Designing a nanobody against a Bacillaceae molybdenum metabolism regulator

The target was a molybdenum metabolism regulator from Bacillaceae, possibly a single domain of it: MNKQQFWQLIEQSNKQEEPIEWLTETLAQKEVAEIVDLEYYFQTFQQESYQSRLWAAAYLLMDGCSDDTFDYFCGWLIIQGEETFHKVLESPEYLAAYITEENLGEEGYPQNEELLTAGFDACTLKKTGDIK

The starting binder was a nanobody (VHH): EVQLVESGGGLVQPGGSLRLSCAASGRTDSILVLGWFRQAPGKGRELVASILAEGDLTYYPDSVEGRFTISRDNAKRMVYLQMNSLRAEDTAVYYCAALVTPGSRKEYDYWGQGTQVTVSS

Predicted complex (target, then binder):
């Protein structure tokens, strides 16, 4: 899996009724090496998100921001897709025009915890499916 | 290393308007978020508006949404709070605050001395 394929898979998941559930099930059908590649790209983009200006935006939008909730914010941002991700990293104020009630995640915040564990959950699902 | 000084408080009738100003000095290039807080007698301090130090992303709690507007002028190192449709429950000491340190769920790092706003008929 390359970087372009990573974003294509993310953007395909957004077309689903349950994006992270679909992503996890889809990854479980792939070879373990591809799941590892996805986890590598996710961690790479999460590290790119570790910027003070992005933290400030997350802090403002969520009325406070712990290390854990910042990671959930990064998960939410990545699941929005490649274009949104890069626009927000370049200019965090883009979030003011982007955010709607419809695209918020957990508890009405821009948070997605499930994406952080999608690779692990896919490996678990793959083992369970293999045993049955 | 950041100093904040509020001004513009005073007495106003219900339904009136008031504009608060906050002059920032010191290492203002380190500021990430600017905010206005208020504290009524016998109550805790509450956020009423916040803005990114760079960029136009803002936040307002429901209690002031549509009535209060935060803005800034980076060239003048000023932060403003425009308060419209004022109510008796808006009576409080208003504080300007700056967040400099990312991480932790913590409070803003620097605070002004406050300016009194009184809404009374």
């Amino acid at each position: 899996m390359n970087k372009q394929q990573f974003w294509q898979l993310i953007e395909q998941s957004n077309k689903q009724e349950e994006p992270i559930e679909w992503l996890t099930e889809t990854l479980a059908q792939k070879e373990v090496a591809e799941i590892v590649d996805l986890e590598y790209y996710f961690q790479t983009f999460q590290q790119e998100s570790y910027q003070s200006r992005l933290w400030a935006a997350a802090y403002l939008l969520m009325d406070g921001c712990s290390d854990d909730t910042f990671d959930y914010f990064c998960g939410w941002l990545i699941i929005q897709g490649e274009e949104t991700f890069h626009k927000v990293l370049e200019s965090p104020e883009y979030l003011a025009a982007y955010i709607t009630e419809e695209n918020l995640g957990e508890e009405g915040y821009p948070q997605n915890e499930e994406l952080l564990t999608a690779g692990f959950d896919a490996c678990t699902l793959k083992k369970t499916g293999d045993i049955k | 290393e950041v100093q904040l000084v509020e001004s513009g408080g005073g007495l106003v009738q219900p339904g009136g308007s008031l504009r608060l100003s906050c002059a920032a000095s010191g290492r203002t290039d380190s500021i990430l978020v600017l905010g206005w807080f208020r504290q009524a007698p016998g109550k805790g301090r509450e956020l009423v508006a916040s803005i990114l130090a760079e960029g136009d992303l803002t936040y307002y709690p429901d209690s002031v949404e549509g009535r209060f507007t935060i803005s800034r002028d980076n060239a003048k190192r000023m932060v403003y709070l425009q308060m419209n449709s004022l109510r008796a429950e808006d009576t409080a000491v208003y504080y300007c605050a700056a967040l400099v340190t990312p991480g932790s769920r913590k409070e803003y790092d620097y605070w002004g001395q406050g300016t009194q706003v009184t809404v009374s008929s």

The site centered on a largely hydrophobic helix of the target. From the binder's first loop, CDR1, Leu32 rested on target Ser52 and Val33 on target Ala56. In CDR2, Leu52, Leu57 and Tyr59 gathered around target Leu60. In CDR3, Pro102 lay against target Trp55, while Leu99, Lys106 and Tyr108 met target Tyr59. Residues are numbered sequentially along each chain, without an antibody scheme, and each chain had its own Tyr59.

All structures and binding effects here were computed rather than measured, so they may be mistaken. Each mutant was built on and compared with the parent sequence, meaning the best design up to that point.

1. The first mutant was G103T/K106H, in CDR3. Gly103 had grazed target Trp55, Cys65 and Asp67, and Lys106 had made a backbone hydrogen bond to target Tyr59. The binder with G103T/K106H was predicted to roughly match the parent sequence, which was kept. Thr103 still only brushed the target, and His106 retained the hydrogen bond, probably because a bond made through the backbone needs no particular side chain.

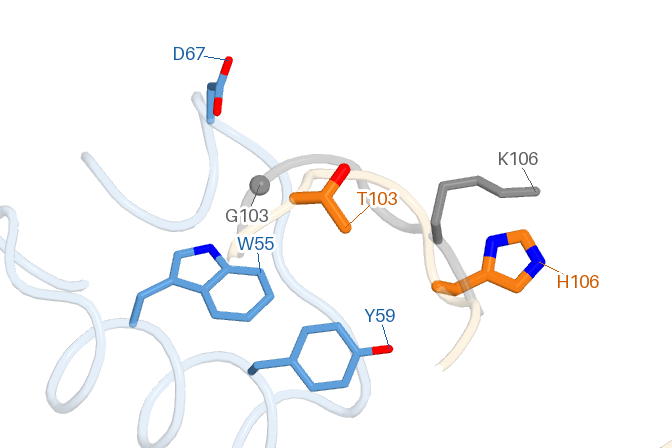
G103T/K106H near target Trp55, Tyr59 and Asp67, with old side chains in gray, new ones in orange and target residues in blue. Dashes in these pictures mark polar contacts in a single prediction; only those that persist from model to model count as bonds in the text.

2. L32I/G103P changed Leu32, the CDR1 residue on target Ser52, along with the lightly engaged Gly103. The prediction for this pair against the target was strongly unfavorable. No reliable bound arrangement emerged, leaving no new contacts to inspect. Isoleucine branches closer to the backbone than leucine, and proline restricts a loop far more than glycine, so either replacement could have disturbed the fit.

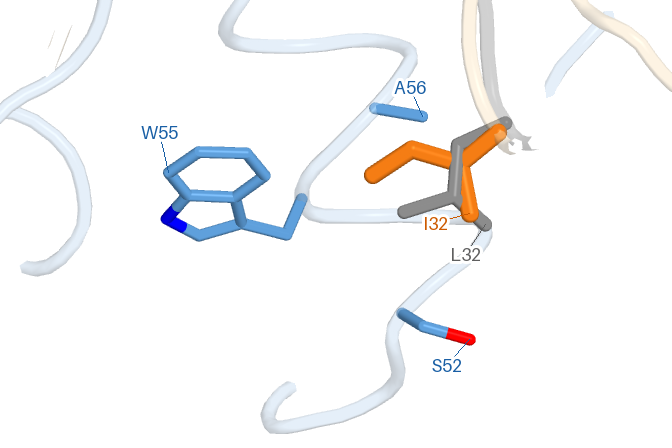
L32I beside target Ser52, Trp55 and Ala56.

3. K106Y/Y108L altered two CDR3 neighbors of target Tyr59, which Lys106 had hydrogen bonded and Tyr108 had leaned against. With these replacements, the binder's predicted affinity fell. Tyr106 preserved the backbone bond, and Leu108 still touched the same tyrosine. Leucine may have been a poorer partner for that ring than another aromatic residue, although this pair alone could not show it.

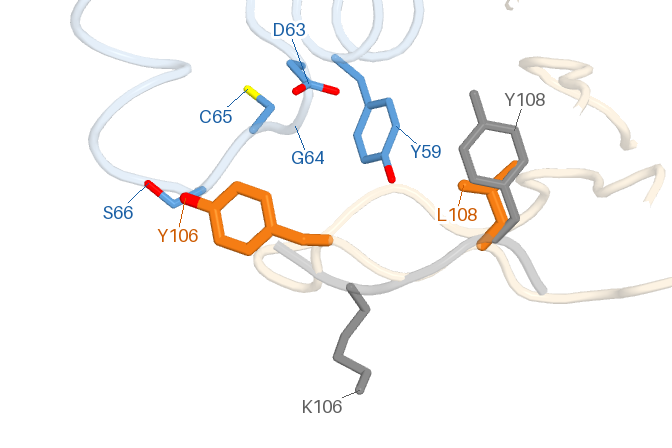
K106Y/Y108L with target Tyr59 and the stretch from Asp63 to Ser66.

4. L57F enlarged a CDR2 leucine that had nestled among target Ala57, Leu60, Leu61, Glu93 and Ala96. Modelling placed L57F far below the parent sequence. The binder could no longer be positioned with confidence. A plausible explanation is that the space between these helical residues suited leucine closely and could not comfortably take a broad, rigid ring.

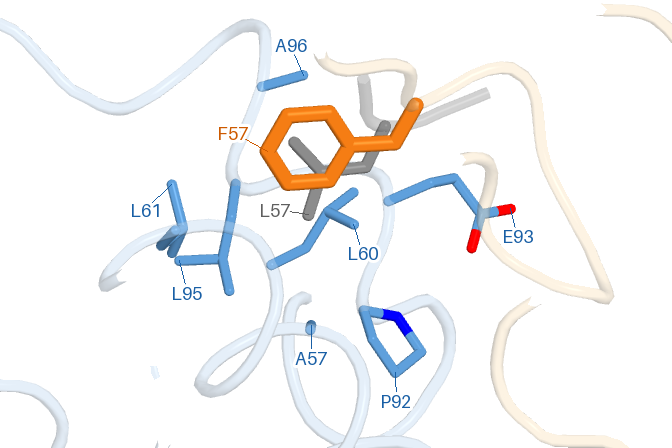
L57F among target Ala57, Leu60, Leu61, Glu93 and Ala96.

5. S104T added a methyl group to a CDR3 serine that had only skimmed target Cys65. The binder with S104T was expected to bind about as well as the parent sequence, and the replacement was not adopted. Thr104 settled against target Asp67, but a little extra packing on a charged residue apparently offered no net benefit.

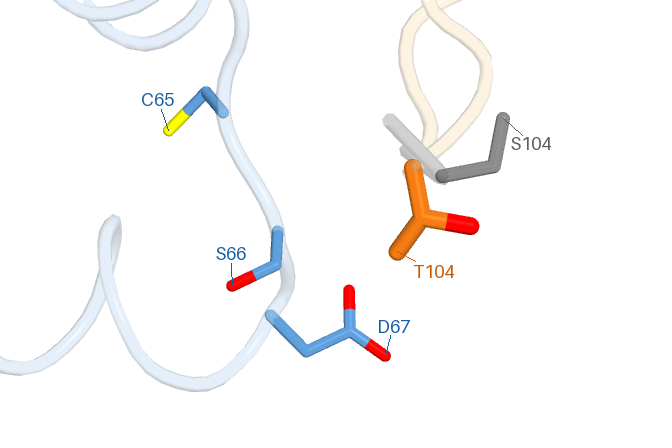
S104T next to target Cys65, Ser66 and Asp67.

6. K106Y was then tried alone, at the position whose backbone bonded to target Tyr59. It had essentially no predicted effect on binding, so the parent sequence stood. The hydrogen bond survived, though binder Leu57 lost its contact with target Glu93. Since K106Y was neutral by itself, Y108L became the likely cause of the loss in mutant 3.

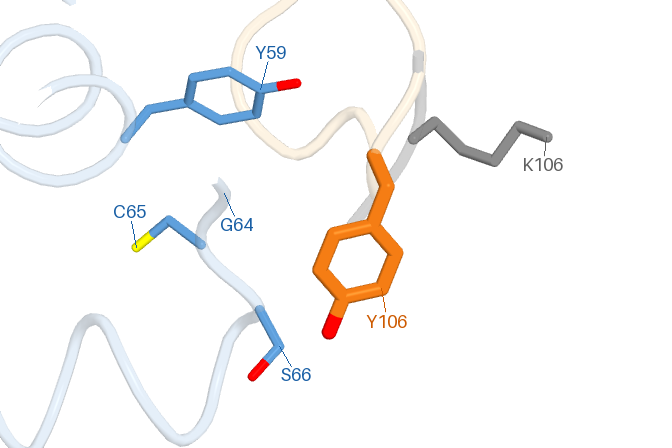
K106Y with target Tyr59, Gly64, Cys65 and Ser66.

7. Y59M replaced the binder's own Tyr59, in CDR2, which had rested on target Leu60. With this replacement, predicted affinity rose, and the mutant became the parent sequence. Met59 reached both Leu60 and Leu61 of the target. Its flexible, nonpolar side chain probably followed the contours of these leucines better than a flat ring with a hydroxyl group had.

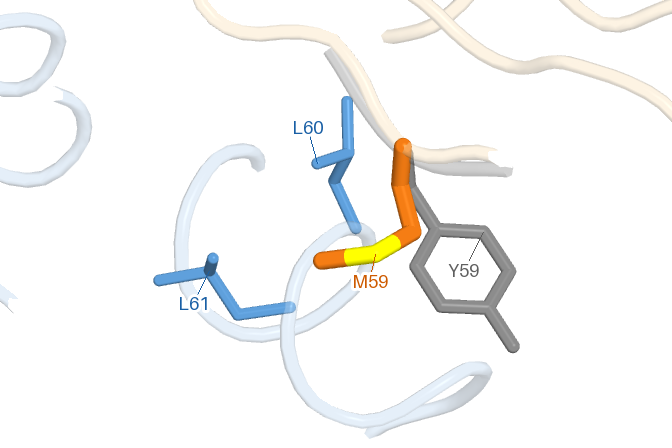
Y59M beside target Leu60 and Leu61.

8. L52A/R105N shortened two side chains. Leu52 in CDR2 had covered target Ala56, Ala57 and Leu60, while Arg105 in CDR3 had scarcely met target Gly64 and Ser66. The calculation put the pair below the parent sequence. Ala52 kept only a faint touch on target Leu60, and Asn105 grazed target Tyr59. Binder Val33 gained contact with target Leu60, but this probably could not make up for the missing leucine. A contribution from R105N could not be excluded.

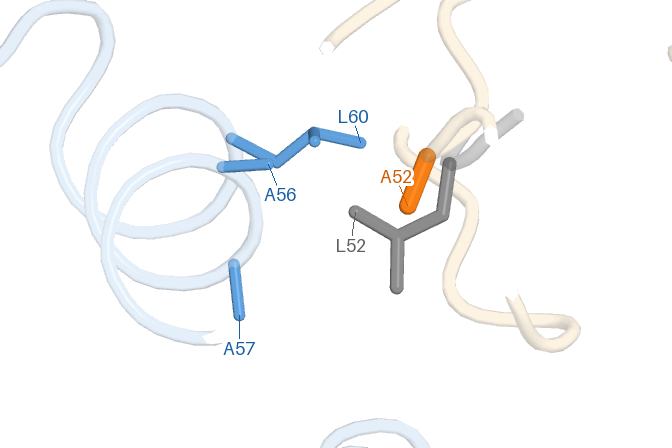
L52A facing target Ala56, Ala57 and Leu60.

9. P102W swapped the CDR3 proline on target Trp55 for tryptophan. The binder with P102W was predicted to outbind the parent sequence, and the replacement was carried forward alongside Y59M. Trp102 kept the Trp55 contact and extended across target Tyr50, Gln51 and Ser52. Its large double ring likely buried surface, where a target loop meets the helix, that proline could not reach.

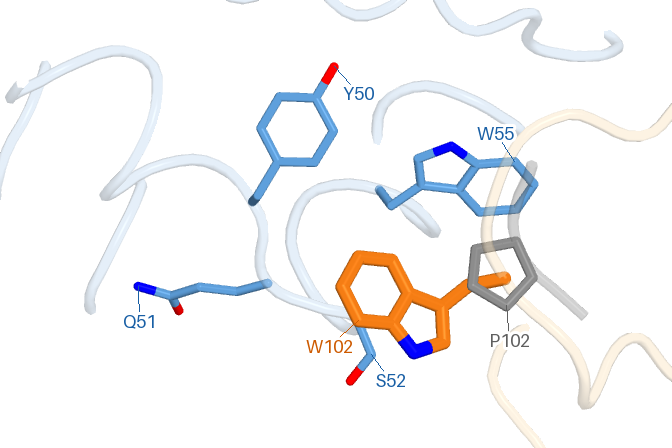
P102W with target Tyr50, Gln51, Ser52 and Trp55.

10. W102F/R105K changed that tryptophan, with its contacts between target Tyr50 and Trp55, and also Arg105, which now shared a backbone-to-backbone hydrogen bond with target Cys65. The computed effect on binding was unfavorable. Lys105 maintained the bond, whereas Phe102 held target Ser52 and Trp55 but lost Tyr50 and Gln51. The smaller ring was therefore the likelier cause, though neither replacement was tested separately.

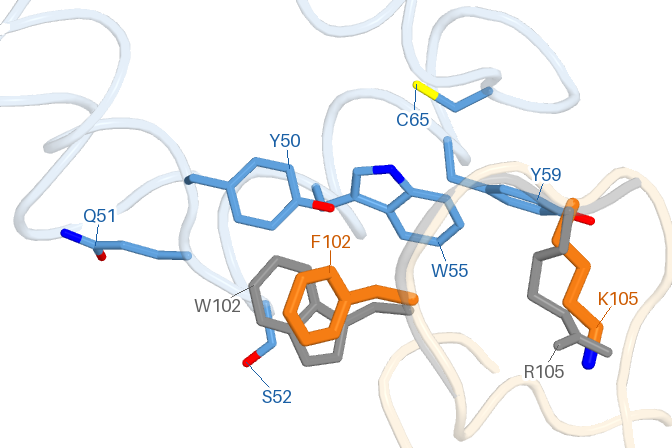
W102F/R105K with target Tyr50, Gln51, Ser52, Trp55, Tyr59 and Cys65.

11. L32K put lysine at the CDR1 position that had lain against target Ser52. Modified this way, the binder fell sharply in predicted affinity. The model gave no dependable placement, so contacts could not explain the drop. Both this mutant and mutant 2 had removed Leu32, suggesting that its particular nonpolar shape mattered to the interface or to the loop itself.

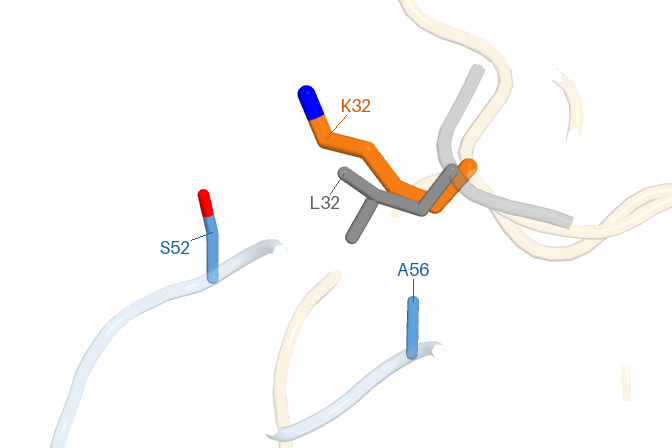
L32K near target Ser52 and Ala56.

12. L57F/W102Y combined replacements of Leu57, seated between the target's Leu60 region and its Glu93 and Ala96, and Trp102, spread over target Tyr50, Gln51, Ser52 and Trp55. Modelling ranked the pair far below the parent sequence. Phe57 touched the same residues as leucine had, and Tyr102 lost target Tyr50. Given mutant 4, L57F could have accounted for much of the decline, since having the same neighbors does not guarantee fitting them equally well.

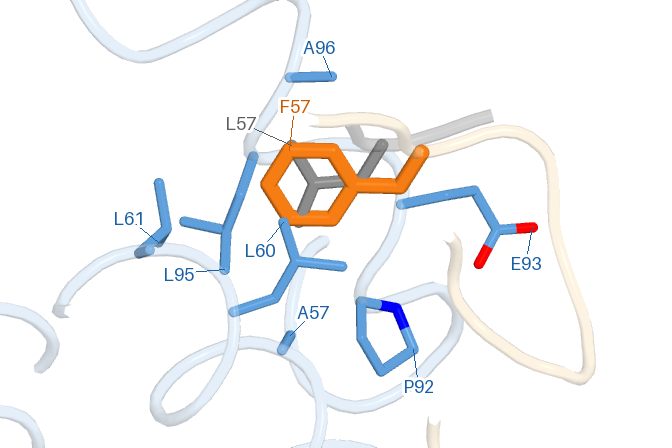
L57F surrounded by target Ala57, Leu60, Leu61, Glu93 and Ala96.

13. L52I exchanged the CDR2 leucine over target Ala56, Ala57 and Leu60 for its isomer. The binder with L52I was predicted to underperform the parent sequence. Ile52 retained target Ala56 and Leu60 but lost Ala57. Alanine had lost that contact too in mutant 8, so this position seemed to need leucine's shape and reach as well as its hydrophobicity.

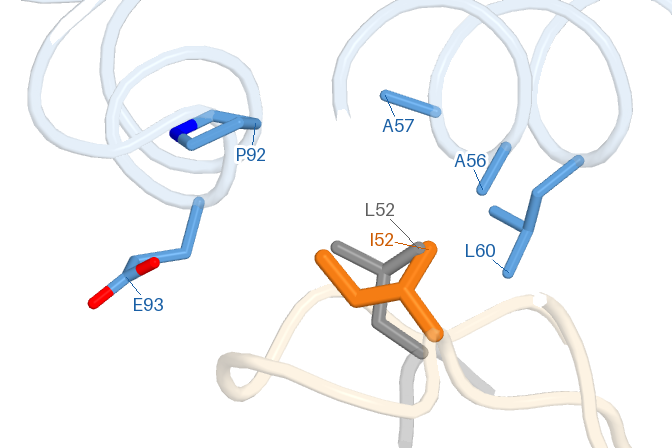
L52I with target Ala56, Ala57, Leu60, Pro92 and Glu93.

14. L57T placed a smaller, more polar residue where leucine had met target Ala57, Leu60, Leu61, Glu93 and Ala96. Its predicted effect was highly unfavorable. No trustworthy complex was obtained, but threonine would presumably have left this mostly nonpolar hollow underfilled. With phenylalanine also faring badly, the position appeared to be selective about size and shape.

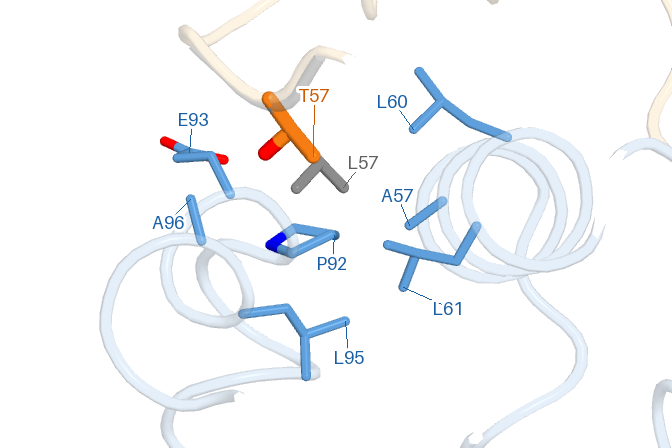
L57T laid onto the parent's pose, with target Ala57, Leu60, Leu61, Glu93 and Ala96.

15. G103L gave a side chain to the CDR3 glycine that lightly touched target Trp55 and Cys65. The binder's computed affinity held about steady, and glycine was retained. Leu103 reached target Tyr50, and binder Leu32 picked up target Trp55. These added contacts did not explain the flat result, which echoed that of the threonine-bearing mutant 1.

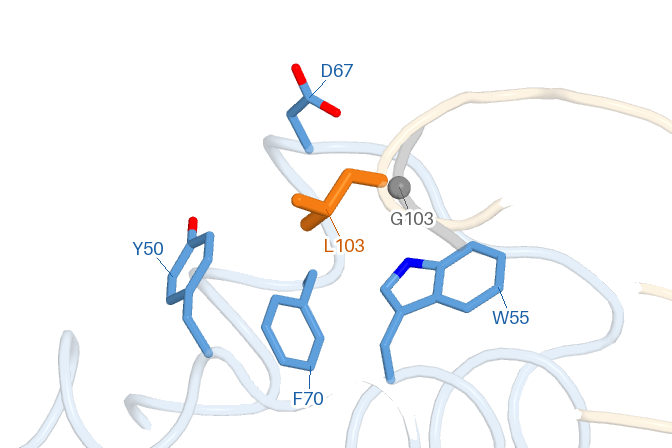
G103L near target Tyr50, Trp55, Asp67 and Phe70.

16. L99F introduced a ring at a CDR3 leucine that sat against target Trp55 and Tyr59. The prediction placed L99F far below the parent sequence. Phe99 contacted the same aromatic residues, so the loss had no obvious source among the contacts. The bulkier side chain may have crowded them or shifted the surrounding loop.

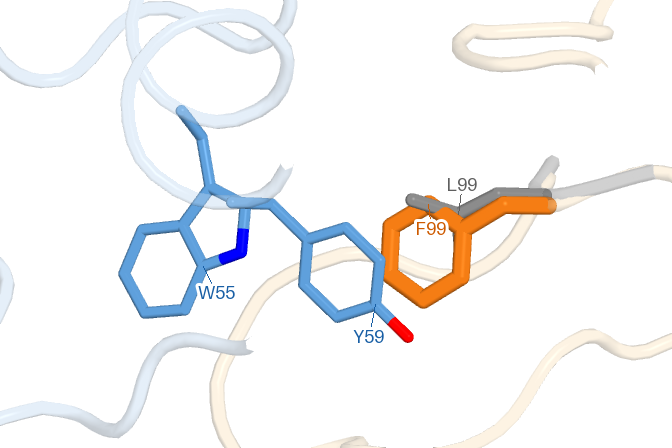
L99F beside target Trp55 and Tyr59.

17. I51E/W102Y changed Ile51 in CDR2, which had hardly touched target Leu60, and Trp102, which had covered target Tyr50, Gln51, Ser52 and Trp55. This binder was predicted to underperform the parent sequence by a wide margin. Glu51 remained peripheral to the interface, and Tyr102 lost target Tyr50 and Gln51. The reduced coverage probably hurt, and a charge at position 51 may have upset the nanobody's own packing, but the two effects could not be separated.

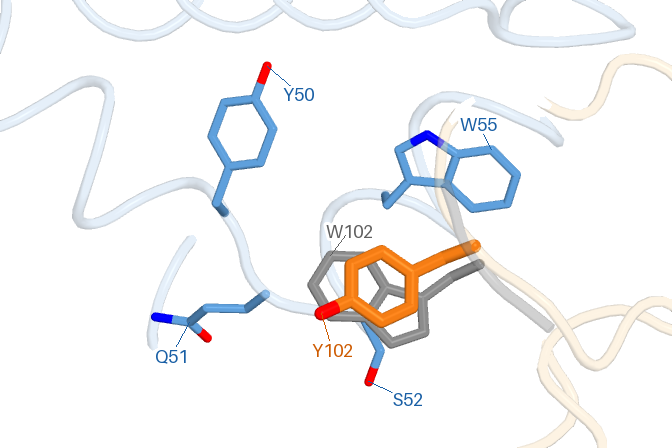
W102Y with target Tyr50, Gln51, Ser52 and Trp55.

18. V33I/S104G lengthened the CDR1 valine on target Ala56 and trimmed the CDR3 serine that skimmed target Trp55, Cys65, Ser66 and Asp67. The predicted effect was favorable, and both replacements were kept. Ile33 spanned target Ala56, Tyr59 and Leu60, Gly104 made a backbone hydrogen bond to target Asp67, and binder Lys106 came to rest on target Trp55. Isoleucine may have filled a gap over the helix while glycine let CDR3 settle closer, though neither could be credited alone.

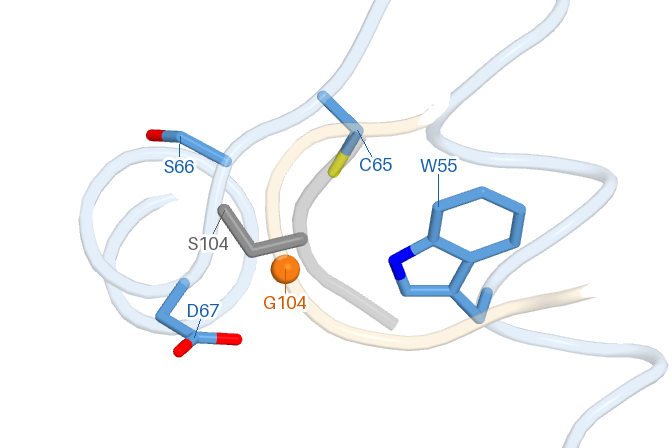
S104G with target Trp55, Cys65, Ser66 and Asp67.

The best design overall carried V33I/Y59M/P102W/S104G, had a confidently modelled interface, and was predicted to bind far better than the starting nanobody: EVQLVESGGGLVQPGGSLRLSCAASGRTDSILILGWFRQAPGKGRELVASILAEGDLTMYPDSVEGRFTISRDNAKRMVYLQMNSLRAEDTAVYYCAALVTWGGRKEYDYWGQGTQVTVSS

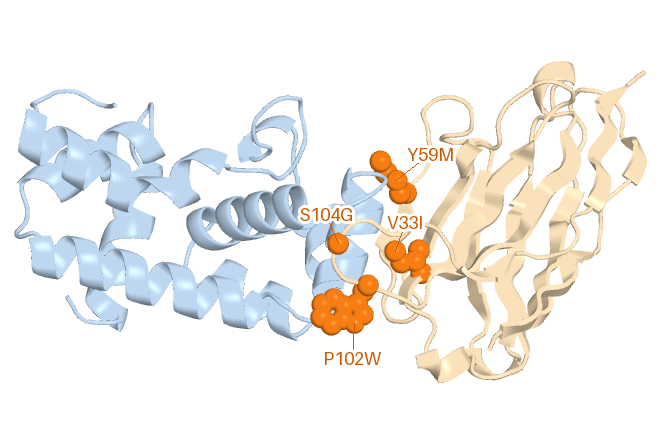
The whole final complex, with the target in pale blue, the binder in pale orange and the side chains that differ from the start as orange spheres.

For this target, the predictions favored closely fitted aliphatic side chains along the helix bearing Trp55, Ala56, Tyr59 and Leu60. On the binder, that meant leucine at positions 32, 52, 57 and 99, and a flexible methionine at 59, which joined Ser50 against target Leu60. Aromatic residues were preferred at two binder positions: tryptophan at 102, reaching from target Trp55 to Tyr50, and probably tyrosine at 108, against target Tyr59. Binder Ile33 and Gly104 were favored as a pair, adding packing on the helix and a backbone bond to target Asp67. Position 106 bonded to target Tyr59 through its backbone and accepted several side chains.

The predictions argued against phenylalanine at binder positions 57 and 99, threonine at 57, lysine at 32 and even isoleucine at 52. Smaller rings at 102, alanine at 52, glutamate at 51 and proline at 103 were also suspect, although each appeared only alongside another replacement. Extra bulk at 103 or 104 brought no predicted gain, even when it added a contact.